# Mutations in a nanobody modelled against UPF0125 protein BWZ07_01872

The starting design was a 125-residue nanobody (VHH) directed at the UPF0125 protein BWZ07_01872 from Pseudomonadota. All structures and outcomes described here came from computation, and none was measured in an assay.

Target sequence: MSDSRNLQVEVVYALPDRVWRVPLVLASGSTVGDAVAASGLLDRLEDLANKPLDCGVFSQACSLNRVLQDGDRVEIYRPLLCDPKEVRRERAKR

Starting design: QVQLVESGGGSVQAGGSLRLSCAASGSTDNLVAMGWFRQAPGKEREGVAALRIHGGSTYYANSVKGRFTVSLDNAKNTVYLQMNSLKPEDTALYYCAATRGYPKNLFTPELYEYWGQGTQVTVSA

Predicted complex (target, then binder):
């Protein structure tokens, strides 16, 4: 029992017809951004590549620097919550 | 809005070392990647070294592997480039860049939203 300094968290990305769930064990002090990186989902999912990363914990938007708590469920928001054509345009290009 | 300020450039003889710094300020909470690019006269801007802010992965151009080290001080929002065993071909204007997007190729400059003004590194034979 030496894992009291470890967190068990889950990273989730959901579309209307499918969902990815990645359970993780991370060190205490790890952040939302650390969980998303460790999940590998940004590498696996073309929908998320080269786009701003928006996340929340228990359906509340949060900074990537938010420190995780044991049992947190980190949710990657679908980048297409806005018009897909608009998402490609200004801010990402600048 | 993120502002990047480079420092540490200068002139050095071949074999010498320099350490570049890039301090980030403003809305830095959602930055995902930071890196160093360089541009020599008459050449395209090229990636030198980069890191993912979360997870700690670092990436290097083949021409600098083993000589350059990129690192991040999260407490200061500062990325560093330690450049050892410098060669004349390392002479260039070095830029710091940062992005909130997740670049699959960290050396694709079009994916970086924020850029510093550059710091000159000159390596004499």
């Amino acid at each position: 029992m030496s894992d009291s300094r470890n967190l068990q968290v889950e990273v989730v990305y959901a579309l209307p017809d499918r969902v990815w769930r990645v359970p993780l064990v991370l060190a205490s002090g790890s952040t939302v951004g650390d969980a998303v990186a460790a999940s590998g989902l940004l590498d696996r999912l073309e929908d998320l590549a080269n786009k701003p990363l928006d996340c929340g914990v228990f359906s509340q938007a949060c900074s990537l620097n938010r420190v995780l708590q044991d049992g947190d469920r980190v949710e990657i928001y679908r980048p297409l919550l806005c018009d897909p054509k608009e998402v490609r345009r200004e801010r990402a290009k600048r | 809005q993120v502002q990047l300020v480079e420092s540490g450039g200068g002139s050095v003889q071949a074999g010498g070392s320099l350490r570049l710094s890039c301090a980030a300020s403003g809305s830095t909470d959602n930055l995902v990647a930071m890196g160093w690019f360089r541009q020599a006269p008459g050449k395209e801007r090229e990636g030198v070294a980069a890191l993912r802010i979360h997870g700690g992965s670092t990436y290097y151009a083949n021409s600098v592997k083993g000589r350059f080290t990129v690192s991040l001080d999260n407490a200061k929002n500062t990325v560093y480039l330690q450049m050892n065993s410098l060669k004349p071909e390392d002479t260039a204007l070095y830029y710091c860049a940062a992005t909130r997007g997740y670049p699959k190729n960290l050396f694709t400059p079009e994916l970086y939203e924020y850029w510093g003004q550059g710091t000159q590194v000159t390596v004499s034979a």

Residues are numbered sequentially along each chain, without an antibody numbering scheme. In CDR1, D29 and N30 hydrogen-bonded to target N65 and the backbone of target L64, respectively, while V32 packed on target L53. H54 in CDR2 lay against target G33 and L64.

In CDR3, Y102 rested on target L42 and D43, hydrogen-bonded to D43, and paired its backbone with that of target loop residues N50 and K51. K104 reached target D43, A49 and N50, and L111 also touched N50. Each mutant was built on the current lead, initially this design, and compared with it.

## G55I and K104T

The G55I/K104T mutant was predicted to perform worse than the current lead. G55 in CDR2 had only grazed target D34 and A37, whereas K104 had hydrogen-bonded to the backbone of target D43 and packed on D43 and A49. Isoleucine added bulk and threonine shortened the reach, but without a reliable pose neither could be singled out.

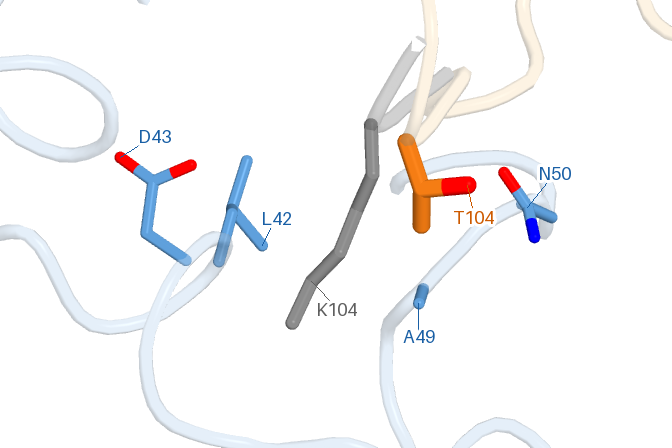
K104T, laid onto the earlier design's pose near target L42, D43, A49 and N50, with the old side chain gray, the new one orange and target residues blue. The close-ups each come from a single predicted structure, whose polar contacts are dashed; the text goes by what most predictions agree on, which may be fewer bonds.

## G55F and Y102E

With G55F and Y102E, the nanobody was expected to be a far looser partner. The model could not place it with confidence. Glutamate replaced the ring that had covered target L42 and may have been repelled by target D43, although the added bulk at binder position 55 could also have contributed.

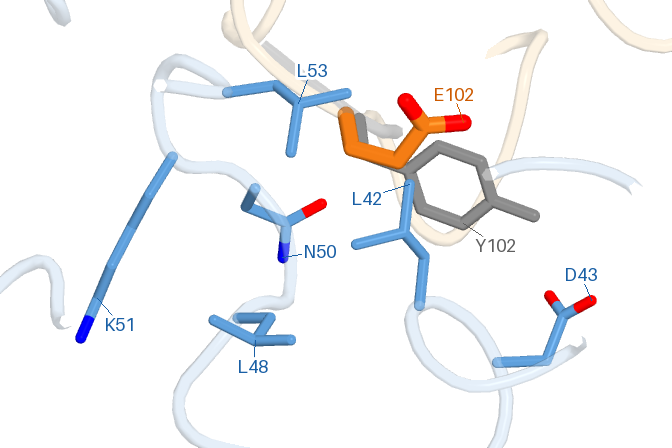
Y102E, laid onto the earlier design's pose near target L42, D43, N50 and K51.

## Y102R

Against the current lead, Y102R likely lost heavily on predicted binding. No dependable pose emerged, even though arginine could in principle pair with target D43. This single mutation suggested that the site favored tyrosine's flat ring and hydroxyl over a flexible, positively charged chain.

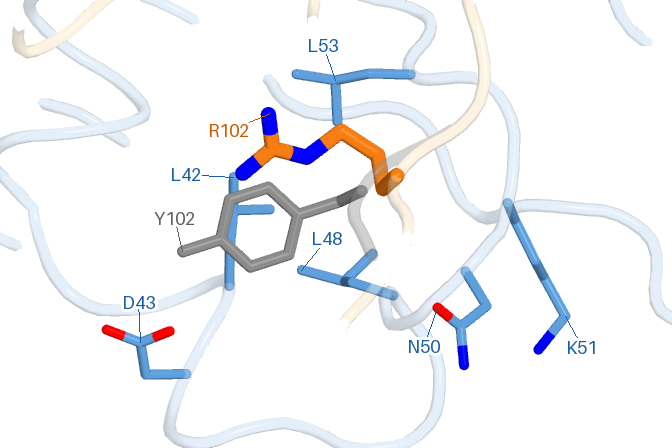
Y102R beside target L42, D43, L48 and K51.

## Y102T and E110I

Once Y102T and E110I were in the sequence, computed affinity was far lower. The binding mode became uncertain. E110 in CDR3 had scarcely met target A92, so the likelier cause was threonine's inability to span target L42 and D43 as tyrosine had.

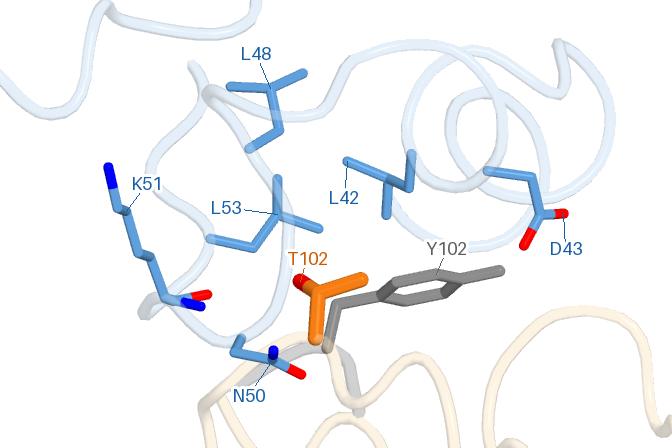
Y102T, laid onto the earlier design's pose near target L42, D43, N50 and K51.

## Y112E

The Y112E mutant was predicted to perform on par with the current lead and was not kept. Neither residue at this CDR3 position made a persistent contact with the target, consistent with the indifference to a new charge.

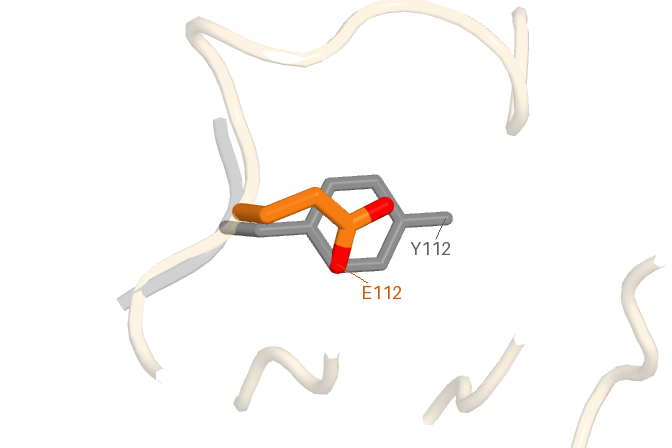
Y112E, with no target residue close enough to be drawn.

## V32L and K104R

V32L with K104R made the nanobody a tighter predicted partner, and both were carried forward. The longer leucine kept the contact with target L53 and also reached L64, bridging the two hydrophobic side chains. R104 hydrogen-bonded to the backbone of target L42, D43 and L45 and formed a salt bridge with E46, although the backbone bond from position 104 to target N50 lapsed. Either mutation could have supplied the gain.

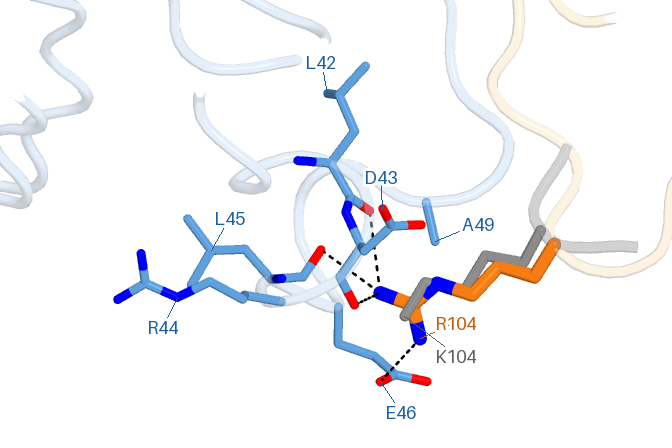
K104R among target L42, D43, L45, E46 and A49.

## Y102G and R104S

Y102G with R104S likely lost by a wide margin on modelled binding. The mutant had no trustworthy pose. Together the mutations removed the ring on target L42 and D43 and the charged group that had reached target E46, and their effects could not be separated.

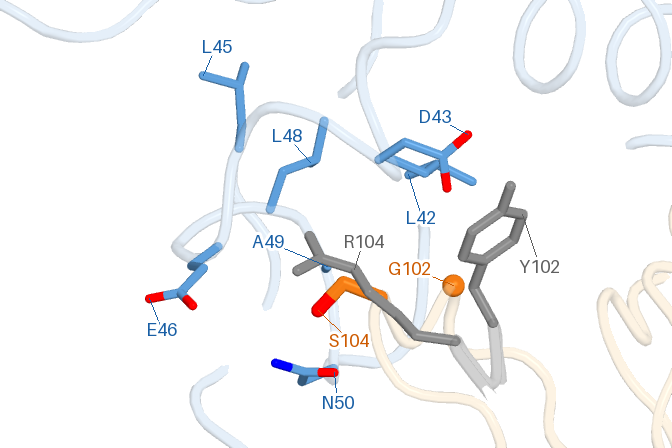
R104S and Y102G near target L42, D43, E46 and N50.

## R104Y and L111G

With R104Y and L111G in place, predicted affinity was lower. Y104 still hydrogen-bonded to the backbone of target L42 and D43 but lacked arginine's links to L45 and E46. G111 gave up the packing on target N50, and binder Y102 lost its backbone bond to the same residue, suggesting a weaker hold on that loop.

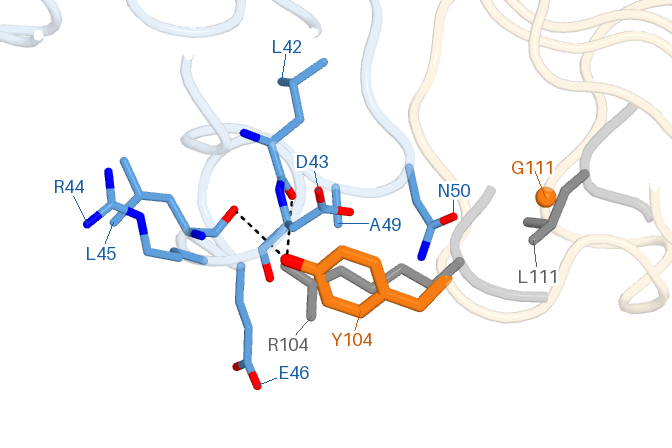
R104Y and L111G near target L42, D43, E46 and N50.

## G101Y

The G101Y mutant was predicted to perform far better and became the current lead. Glycine at this CDR3 position had only brushed target N50, K51 and P52. Tyrosine packed on all of them and on target P84. Aromatic rings sit well against prolines, and this one probably filled surface that glycine had left uncovered.

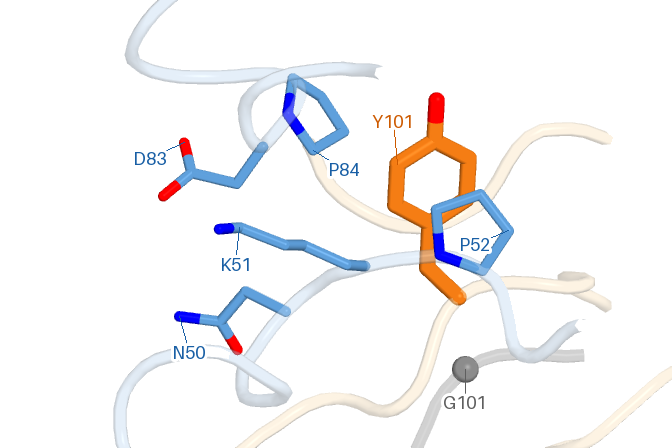
G101Y against target N50, K51, P52 and P84.

## R104I and L111P

R104I and L111P were expected to give the target a looser partner. I104 retained the contacts with target A49 and N50 but could not form the salt bridge to E46, and P111 lost leucine's packing on target N50 and P84. Binder N30 and L32 also let go of target L64. A new salt bridge between binder R52 and target D43 apparently did not compensate.

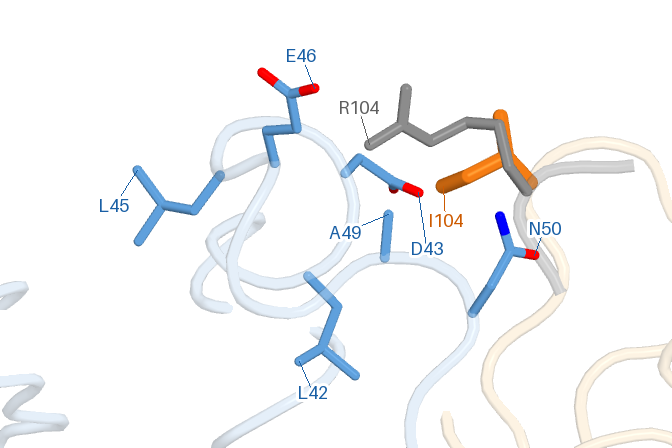
R104I near target D43, E46, A49 and N50.

## D29K and Y102Q

Against the current lead, D29K with Y102Q likely lost badly on computed binding. K29 no longer hydrogen-bonded to target N65, and binder N30 and L32 disengaged from target L64. Q102 preserved the backbone pairing and the contact with target L42 but lost D43. Backbone pairing at this position thus appeared insufficient to sustain the interface.

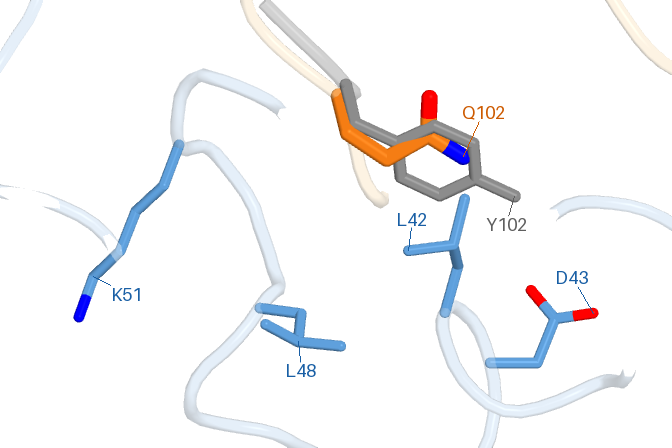
Y102Q beside target L42, D43, L48 and K51.

## D29L and Y102G

Once D29L and Y102G were introduced, expected affinity was far lower. No convincing pose remained. Leucine could not reproduce aspartate's hydrogen bond to target N65, and glycine offered no side chain to target L42 or D43, so both CDR1 and CDR3 may have suffered.

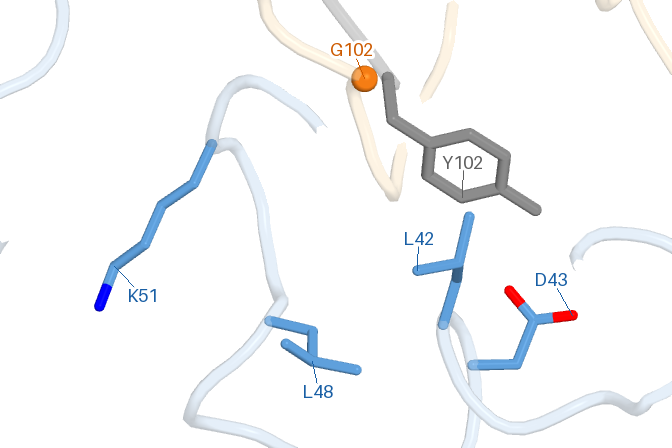
Y102G beside target L42, D43, L48 and K51.

## Y101F and Y102L

The Y101F/Y102L mutant was predicted to perform far worse than the current lead. F101 packed on the same target residues as tyrosine had. L102 kept target L42 and the backbone pairing but lost D43, while binder N30 and L32 came away from target L64. The contacts pointed to Y102L as the likelier cause, implying that hydrophobicity alone was not enough there.

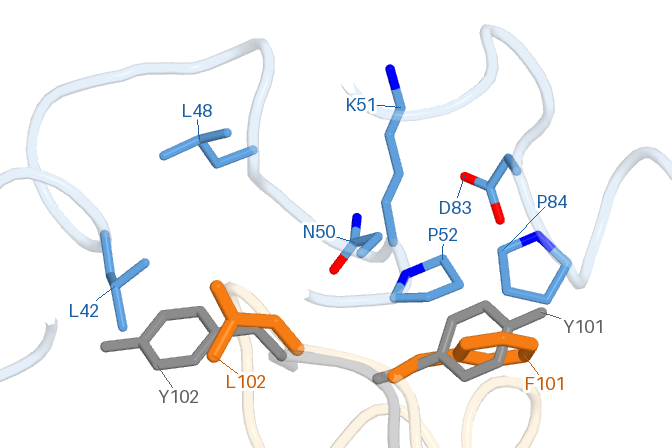
Y102L and Y101F near target L42, N50, K51, P52 and P84.

## L32F and L111M

L32F and L111M produced a far looser predicted partner. The model found no secure placement. Phenylalanine may have been too large for the space at target L53 and L64, but methionine could also have disturbed the packing on target N50 and P84.

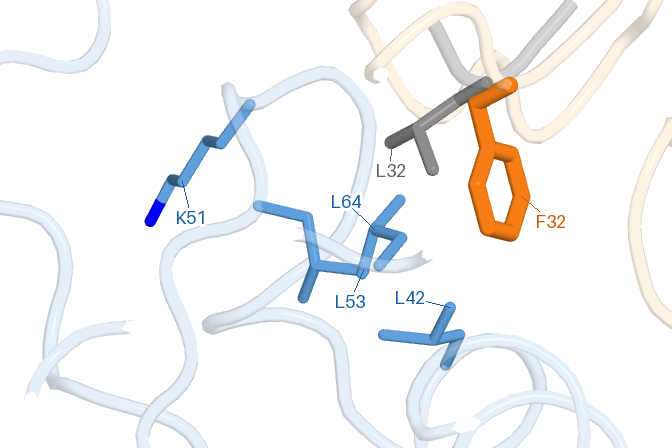
L32F near target L42, K51, L53 and L64.

## H54Y and R104S

H54Y with R104S likely won on predicted binding, and the pair entered the current lead. The larger Y54 ring kept the contacts with target G33 and L64 and added D34. S104 retained only the backbone bond to target N50, giving up A49 and the E46 salt bridge. The extra CDR2 packing was a plausible source of the gain, though it was not isolated, and the salt bridge seemed dispensable in this setting.

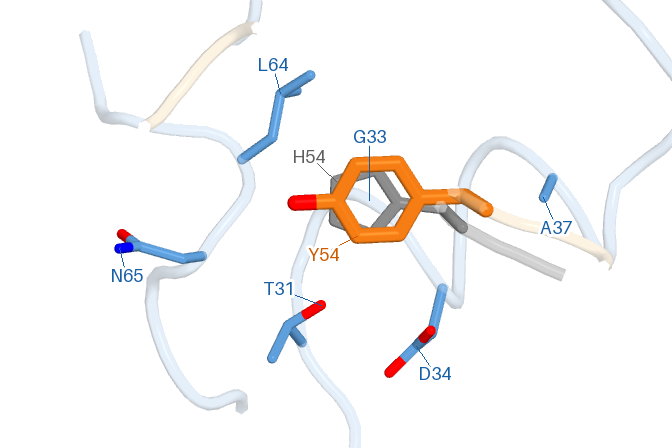
H54Y against target G33, D34 and L64.

## N30D and Y101G

With N30D and Y101G in the sequence, modelled affinity was far lower. D30 kept the hydrogen bond to the backbone of target L64 but no longer packed on it. G101 left target N50, K51 and P52 largely uncovered, and binder Y102 lost its backbone bond to K51, although binder R100 now touched target P52. The loss mirrored the earlier gain from G101Y, but N30D may have contributed.

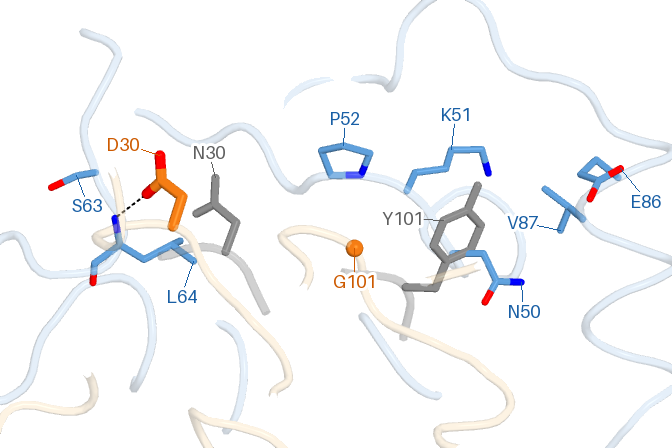
Y101G and N30D near target N50, K51, P52 and L64.

## The final design

The best design carried V32L, H54Y, G101Y and K104S. It had a confidently modelled interface and was predicted to bind far better than the starting design.

Final design: QVQLVESGGGSVQAGGSLRLSCAASGSTDNLLAMGWFRQAPGKEREGVAALRIYGGSTYYANSVKGRFTVSLDNAKNTVYLQMNSLKPEDTALYYCAATRYYPSNLFTPELYEYWGQGTQVTVSA

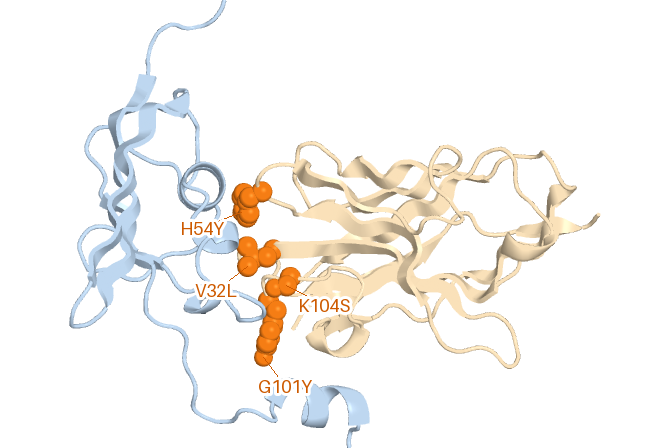
The whole final complex, with the target pale blue, the binder pale orange and the side chains that differ from the start as orange spheres.

## What the predictions favored

The predictions favored adjacent tyrosines in CDR3. Y101 covered the target loop from N50 to P52 and gave a large gain on its own. Y102 combined packing on target L42, a hydrogen bond to D43 and backbone pairing with N50 and K51. Every mutant that replaced it, whether with a charged, polar, aliphatic or glycine residue, fared far worse, although only arginine was tested alone.

Around target L53 and L64, the favored design had leucine at binder position 32 and tyrosine at 54, with D29 and N30 supplying hydrogen bonds to target N65 and L64. It also retained L111 on target N50 and V87. Position 104 did not require a positive charge, and position 112 accepted glutamate without benefit.

The clearest things to avoid were replacing Y102 and leaving glycine at 101. Bulky residues at 55, phenylalanine at 32 and replacements of D29, N30 or L111 also appeared only in disfavored mutants, but always alongside a second mutation.